User: What is the target, and where does the binder sit?

Reply: It is a Paenibacillus protein containing an RNA polymerase alpha subunit C-terminal domain. The mostly helical site offers nonpolar and aromatic surface beside charged and polar side chains.

User: The target sequence is MGSTFTATGTPLKYQFPMDEVYYKQSIYILASGSRRNPRSIARVLNALHDNGLRTIGDVLRTSLDDLLKLRNFGSTGQQILLELLENFGPGSNL

The starting 73-residue minibinder is NEEEEEEEEEEEEFFIRFYELMKLELEEIKEYLKNGEEEKIYAIFEEFKADVPGISKKLAEKVYKRIVKKFAQ

A model of the two together, with the target as the first chain:
């Protein structure tokens, strides 16, 4: 099922299933899921935090459409976030 | 008492934020610790801090010290 597109209004949790124990954890634990420049990763996570998305659960309850409404968070930030989620732990879409 | 709890929660939140970001430079930080080059570790912390508004100097120093201690374990 690794090639199925998520509809833009669908909560991210349905594309990135993971153990609910992670939902209360800080979004910053996602940082290791990208090989991009560390400052770029920090900017993305800081932008999510500044918009009130502080835990992984907060992020997974959003959708791609919701992400477009965030301040200081554009398509590049969305791409980086999806990379972080895809590469996070055993909850990735393998 | 509530003010103390809020300060502790704020410190913990900043600690997690900076610790997880600095782990992206983990191998470099380990080498700096081995060589006694703590000023280079501080430079990495300052680089991440530049994009984080609202953290006081006192709190940043407290968070930094916790992080260095964590990496030294």
């Amino acid at each position: 099922m690794g090639s199925t597109f998520t509809a833009t209004g669908t909560p991210l949790k349905y594309q990135f299933p993971m153990d609910e124990v992670y939902y209360k954890q800080s979004i910053y634990i996602l940082a290791s899921g990208s090989r991009r420049n560390p400052r770029s990763i920090a900017r993305v996570l800081n932008a999510l935090h500044d918009n009130g998305l502080r835990t992984i659960g907060d992020v997974l309850r959003t959708s791609l459409d919701d992400l477009l409404k965030l301040r200081n968070f554009g398509s590049t930030g969305q791409q980086i976030l999806l990379e972080l989620l895809e590469n996070f732990g055993p909850g990735s879409n393998l | 008492n509530e003010e103390e709890e809020e300060e502790e929660e704020e410190e913990e939140e900043f600690f997690i934020r900076f610790y997880e970001l600095m782990k992206l430079e983990l191998e470099e930080i380990k080498e700096y610790l081995k060589n006694g080059e703590e000023e280079k570790i501080y430079a990495i912390f300052e680089e991440f801090k530049a994009d984080v508004p609202g953290i006081s100097k006192k709190l940043a120093e407290k968070v930094y010290k916790r992080i260095v201690k964590k990496f030294a374990q």

How do they meet?

Reply: The binder's first helix runs across target Y28, I29, A31, P38, I41, A42, N46 and H49, while its second meets target P38, R39 and A42. Every structure and binding effect here is computed, not measured. Mutations are always in the binder, and each trial is compared with the baseline, the best design so far.

User: What does E13Y/E20Q do in the first helix?

Reply: Computed binding goes down sharply. Y13 keeps the hydrogen bond to target H49 and adds packing there, while Q20 lies against target Y28 and I29 as E20 does. These contacts don't explain the drop.

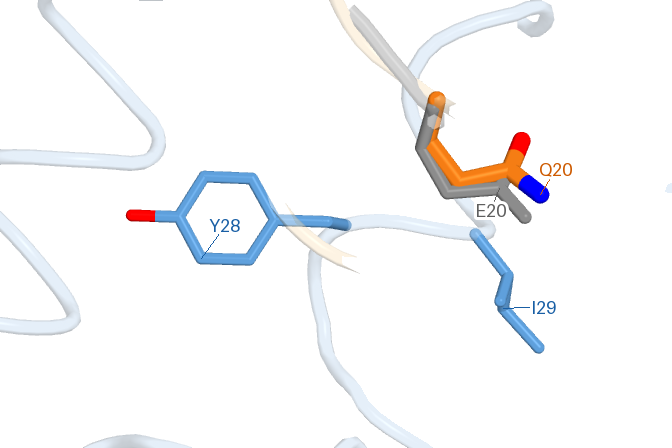
E20Q beside target Y28 and I29, with the old side chain gray, the new one orange and target residues blue. The close-ups each come from a single predicted structure, whose polar contacts are dashed; the discussion ignores those that don't recur across predictions.

User: And E13Q/R17P/F48Q?

Reply: It badly underperforms in silico, with no reliable placement on the target. In the baseline, E13 bonds to target H49, R17 hydrogen-bonds to target Y28 and N46, and F48 covers target P38 and A42. Proline lacks arginine's hydrogen-bond donors and can disrupt a helix, while glutamine gives up F48's ring, so several causes are plausible.

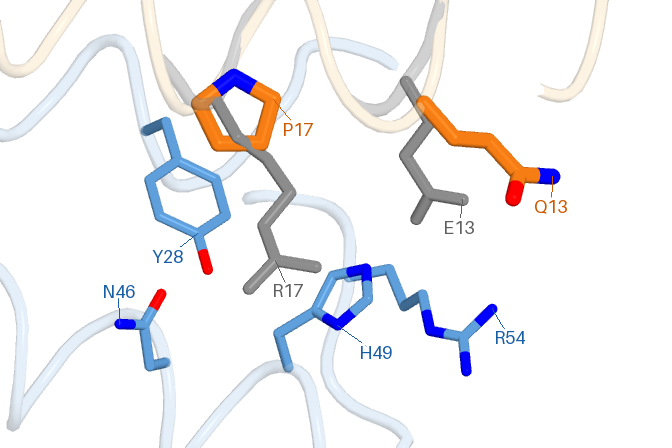
R17P and E13Q with target Y28, N46, H49 and R54.

User: How does E20Y/I55M fare?

Reply: Predicted affinity is higher, making this the baseline. Y20 rests on the same target residues as E20, Y28 and I29, and a ring probably suits them better than a carboxylate. Loop position 55 makes no lasting contact before or after, though an indirect contribution remains possible.

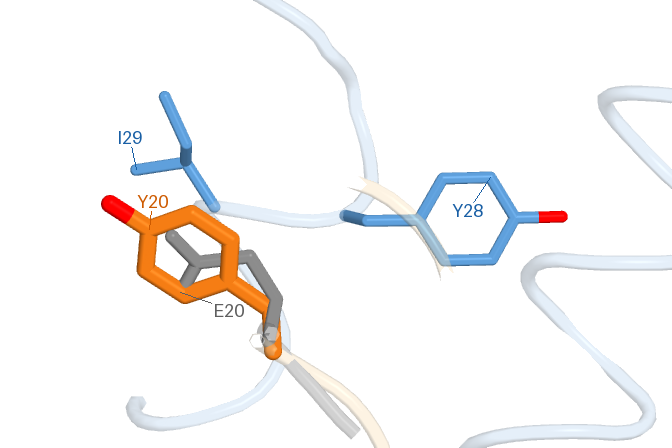
E20Y against target Y28 and I29.

User: What about L24V/E47A?

Reply: It is inferior by the score. L24 touches target A31, P38 and I41, but the shorter valine misses I41. In the second helix, A47 still touches target R39 but loses E47's salt bridge to it. Either loss could matter, and new salt bridges from binder E13 to target R54 and binder D51 to target R39 and R43 don't compensate.

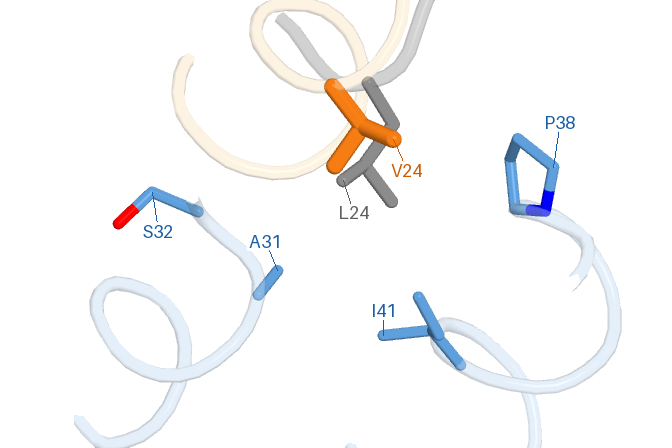
L24V among target A31, S32, P38 and I41.

User: What happens with Y20L/V52Y?

Reply: Predicted affinity is far lower, and the pose becomes uncertain. Leucine replaces the ring lying on target Y28 and I29, while bulky tyrosine replaces a loop valine that only grazes target N46. Lost packing or crowding could be responsible.

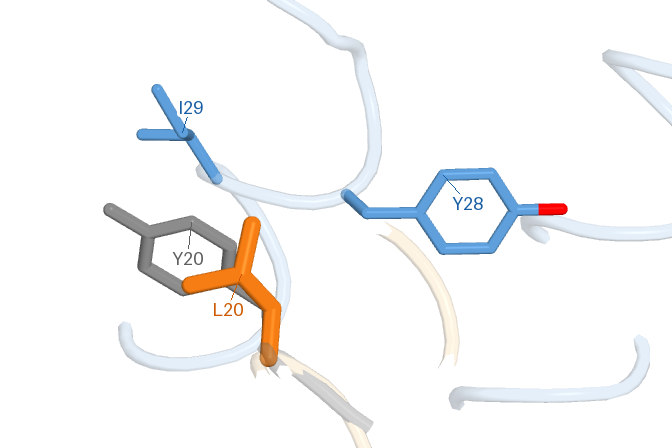
Y20L next to target Y28 and I29.

User: And Y20V/V52S, at the same positions?

Reply: Computed binding again falls steeply, with no dependable pose. Serine is small, so crowding near target N46 is unlikely to explain both results. Losing Y20's ring is the common thread, although position 52 changes each time too.

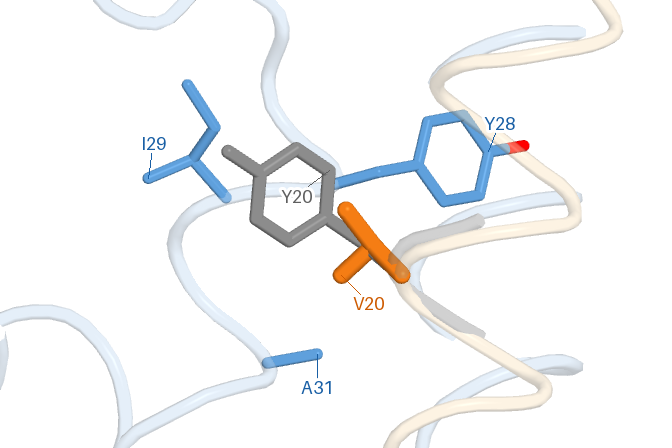
Y20V with target Y28, I29 and A31.

User: What comes of R17M/L24Y?

Reply: The pair is predicted to destabilize the complex greatly, leaving its arrangement unclear. Methionine cannot reproduce R17's hydrogen bonds to target Y28 and N46, and tyrosine may be too broad for L24's place among target A31, P38 and I41.

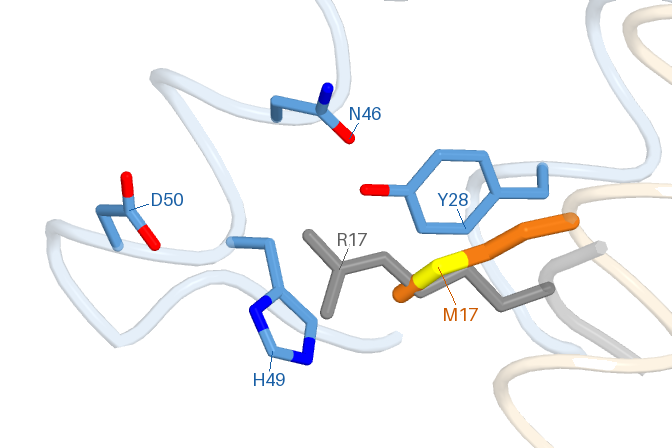
R17M near target Y28, N46, H49 and D50.

User: How about R17Q/L24K?

Reply: It is far inferior by the score. Q17 keeps both hydrogen bonds but stops packing against target H49. K24 retains leucine's contacts and adds hydrogen bonds to the backbone of target A31 and S34. Placing a charge in this nonpolar patch may cost more than those bonds return, though Q17 could also be responsible.

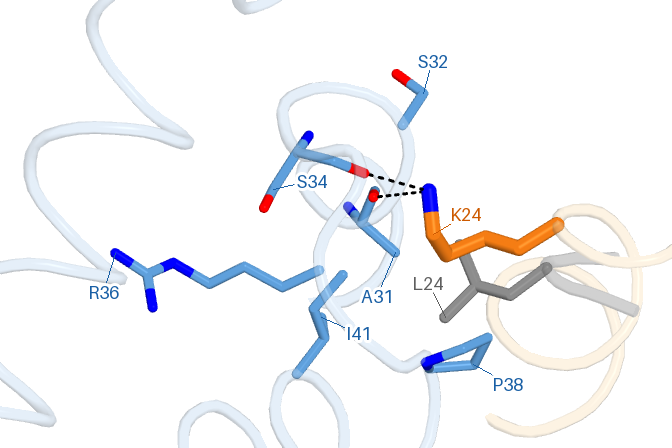
L24K among target A31, S32, S34, R36, P38 and I41.

User: What does E13D/L24M give?

Reply: It outperforms the baseline in silico and replaces it. D13 brushes target H49, where E13 has no persistent contact in the preceding baseline. M24 keeps target A31, P38 and I41, perhaps fitting better through its flexible nonpolar chain. Binder R17 loses its bond to target N46 and binder E47 its packing on target R39, so the contacts don't readily explain the gain.

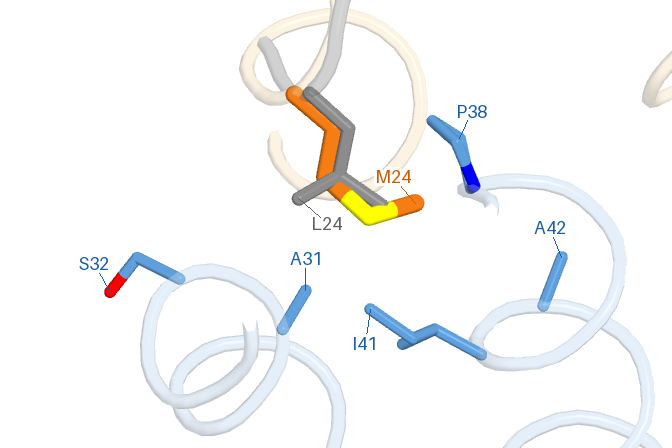
L24M among target A31, S32, P38, I41 and A42.

User: What about E47D/V52M/P53K, in the second helix and following loop?

Reply: Computed binding goes up, and all three carry forward. D47 keeps the salt bridge to target R39 and adds packing. M52 settles against target N46, which valine only skims, and K53 just reaches target D50, unlike proline. Binder R17 and D51 also gain hydrogen bonds to target N46. Closer engagement of that asparagine may help, but no single mutation can take the credit.

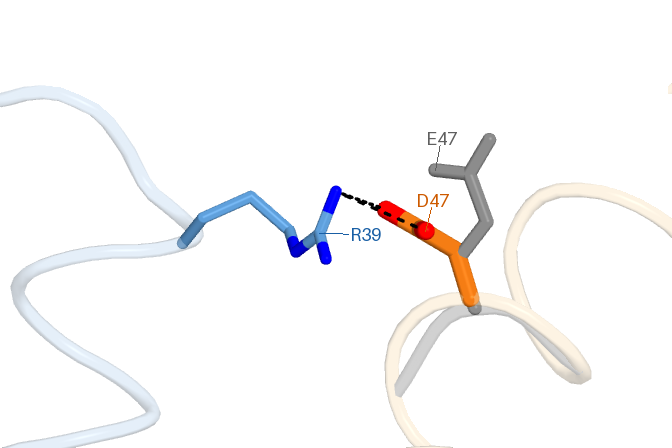
E47D beside target R39.

User: And Y20W/L21Q/K53E?

Reply: Predicted affinity is much lower. W20 adds target S32 to tyrosine's contacts, and Q21 adds a hydrogen bond to target N46 while still touching target Y28 and A42. However, E53 loses the light contact with target D50, and binder M52 leaves target N46. Burying an amide at 21, or placing an acid near target D50, may outweigh the additions.

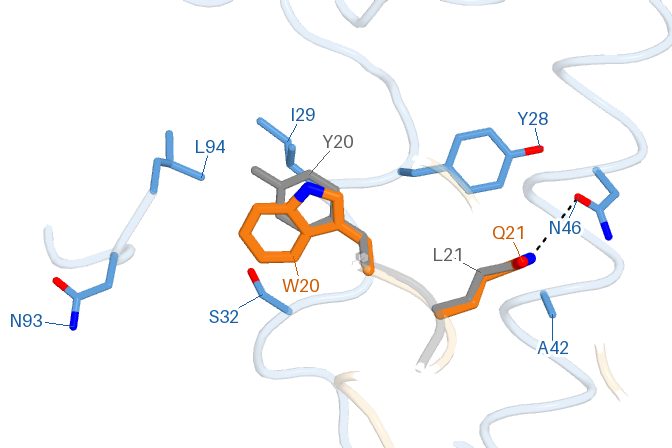
Y20W and L21Q with target Y28, I29, S32, A42, N46, N93 and L94.

User: How does I16M/R17I/M24Q do?

Reply: It underperforms heavily in silico, without a trustworthy pose. I16 only skims target S26 and Y28, so the likelier causes are losing R17's hydrogen bonds and putting polar glutamine against target A31, P38 and I41.

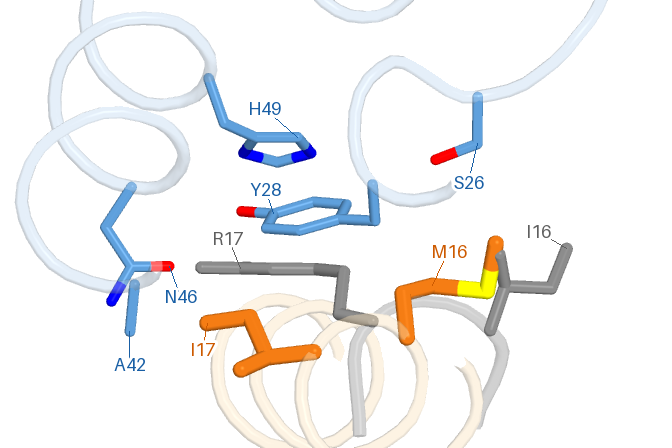
R17I and I16M near target S26, Y28, A42, N46 and H49.

User: What is the effect of E25Y/E27N?

Reply: These mutations are predicted to destabilize the complex substantially. Y25 turns a glancing contact with target P38 into packing, and binder E28 joins it, while position 27 has no stable contact either way. But binder R17 loses both hydrogen bonds, and binder M24 leaves target A31. The helix may shift at the expense of more valuable contacts.

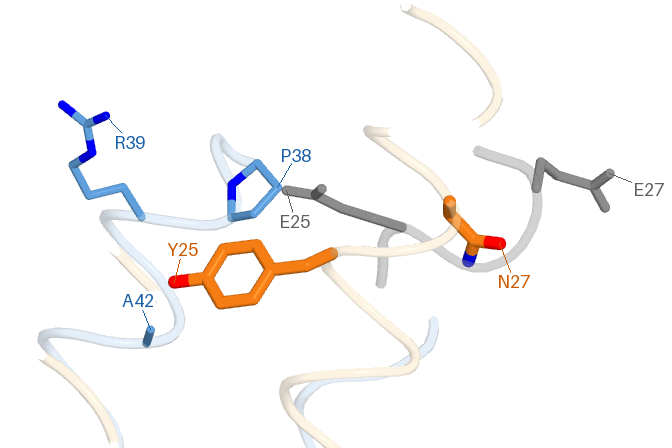
E25Y and E27N with target P38, R39 and A42.

User: And D51N/M52R?

Reply: Computed binding goes down by a wide margin. R52 stays against target N46 and gains a salt bridge to target D50, but N51 loses aspartate's hydrogen bond to target N46. Both mutations also add net positive charge near target R39 and R43, which may be unfavorable.

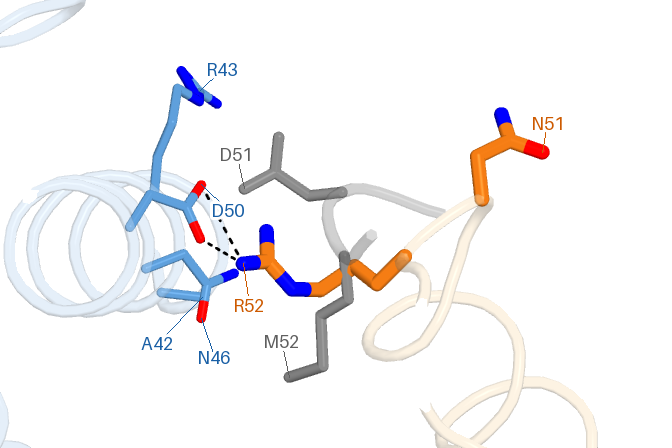
M52R and D51N with target A42, R43, N46 and D50.

User: What about L21H/F48V/K53R?

Reply: It is greatly inferior by the score, with no convincing pose. In the baseline, L21 covers target Y28 and A42, and F48 covers target P38 and A42. A more polar histidine and a smaller valine probably erode this shared packing. K53R keeps the charge near target D50 and seems the milder change.

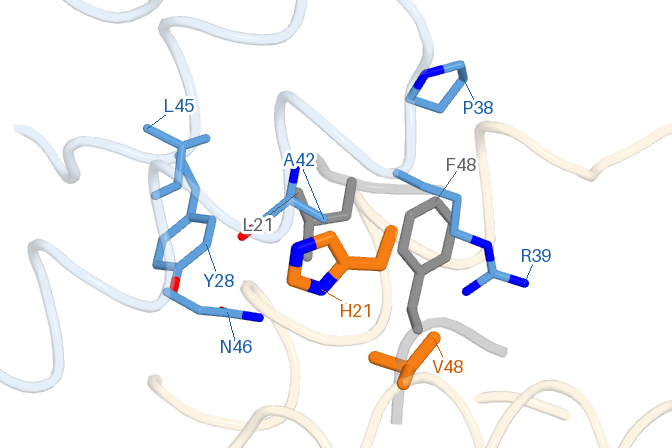
L21H and F48V with target Y28, P38, R39, A42, L45 and N46.

User: How does D13Q/R17K/Y20S turn out?

Reply: Predicted affinity drops sharply, and the binder's placement is unresolved. Glutamine replaces an aspartate now hydrogen-bonded to target H49. Lysine keeps R17's charge without its flat, multi-donor tip, and serine removes the ring against target Y28 and I29. Any of these could contribute.

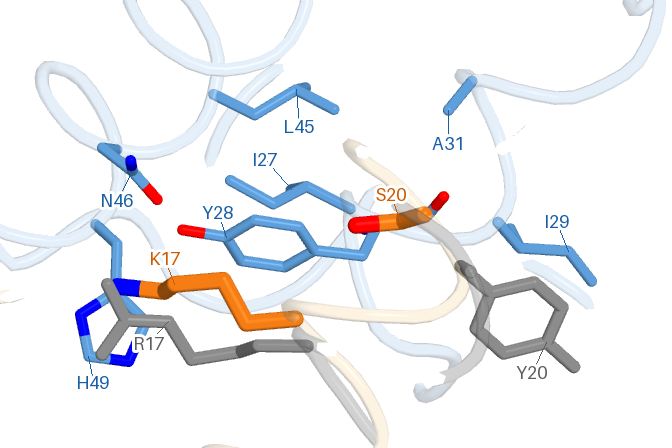
R17K and Y20S, laid onto the earlier design's pose, with target I27, Y28, I29, A31, L45, N46 and H49.

User: Which design is best overall?

Reply: The one carrying E13D/E20Y/L24M/E47D/V52M/P53K/I55M. Its predicted affinity is far higher than the starting design's, and its interface is confidently modelled.

Its sequence is NEEEEEEEEEEEDFFIRFYYLMKMELEEIKEYLKNGEEEKIYAIFEDFKADMKGMSKKLAEKVYKRIVKKFAQ

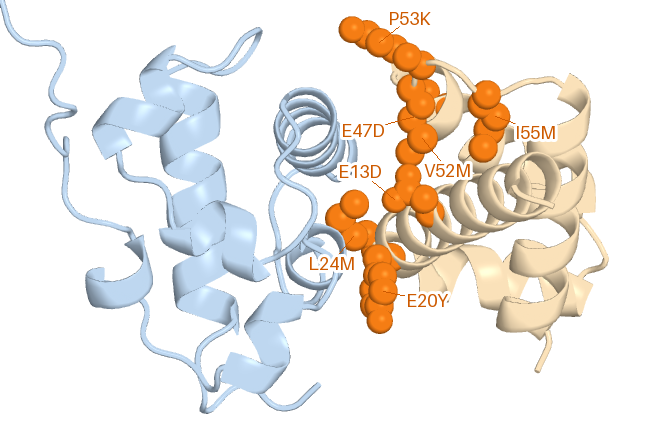
The final complex, with the target pale blue, the binder pale orange and side chains that differ from the start as orange spheres.

User: What does this target want from a binder?

Reply: The predictions favor a nonpolar core: binder Y20 on target Y28 and I29, binder L21 and F48 around target A42, and a flexible methionine at 24 reaching target A31, P38 and I41. Around it, they favor binder R17 bonding to target Y28 and N46, binder D13 at target H49, binder D47 at target R39, and binder D51 and M52 at target N46.

They disfavor replacing R17 or Y20, putting polar residues at 21, 24 or 48, shrinking 24 or 48, neutralizing 47 or 51, and adding contacts at the cost of established ones. Because every trial combines mutations, these preferences for individual positions remain inferences.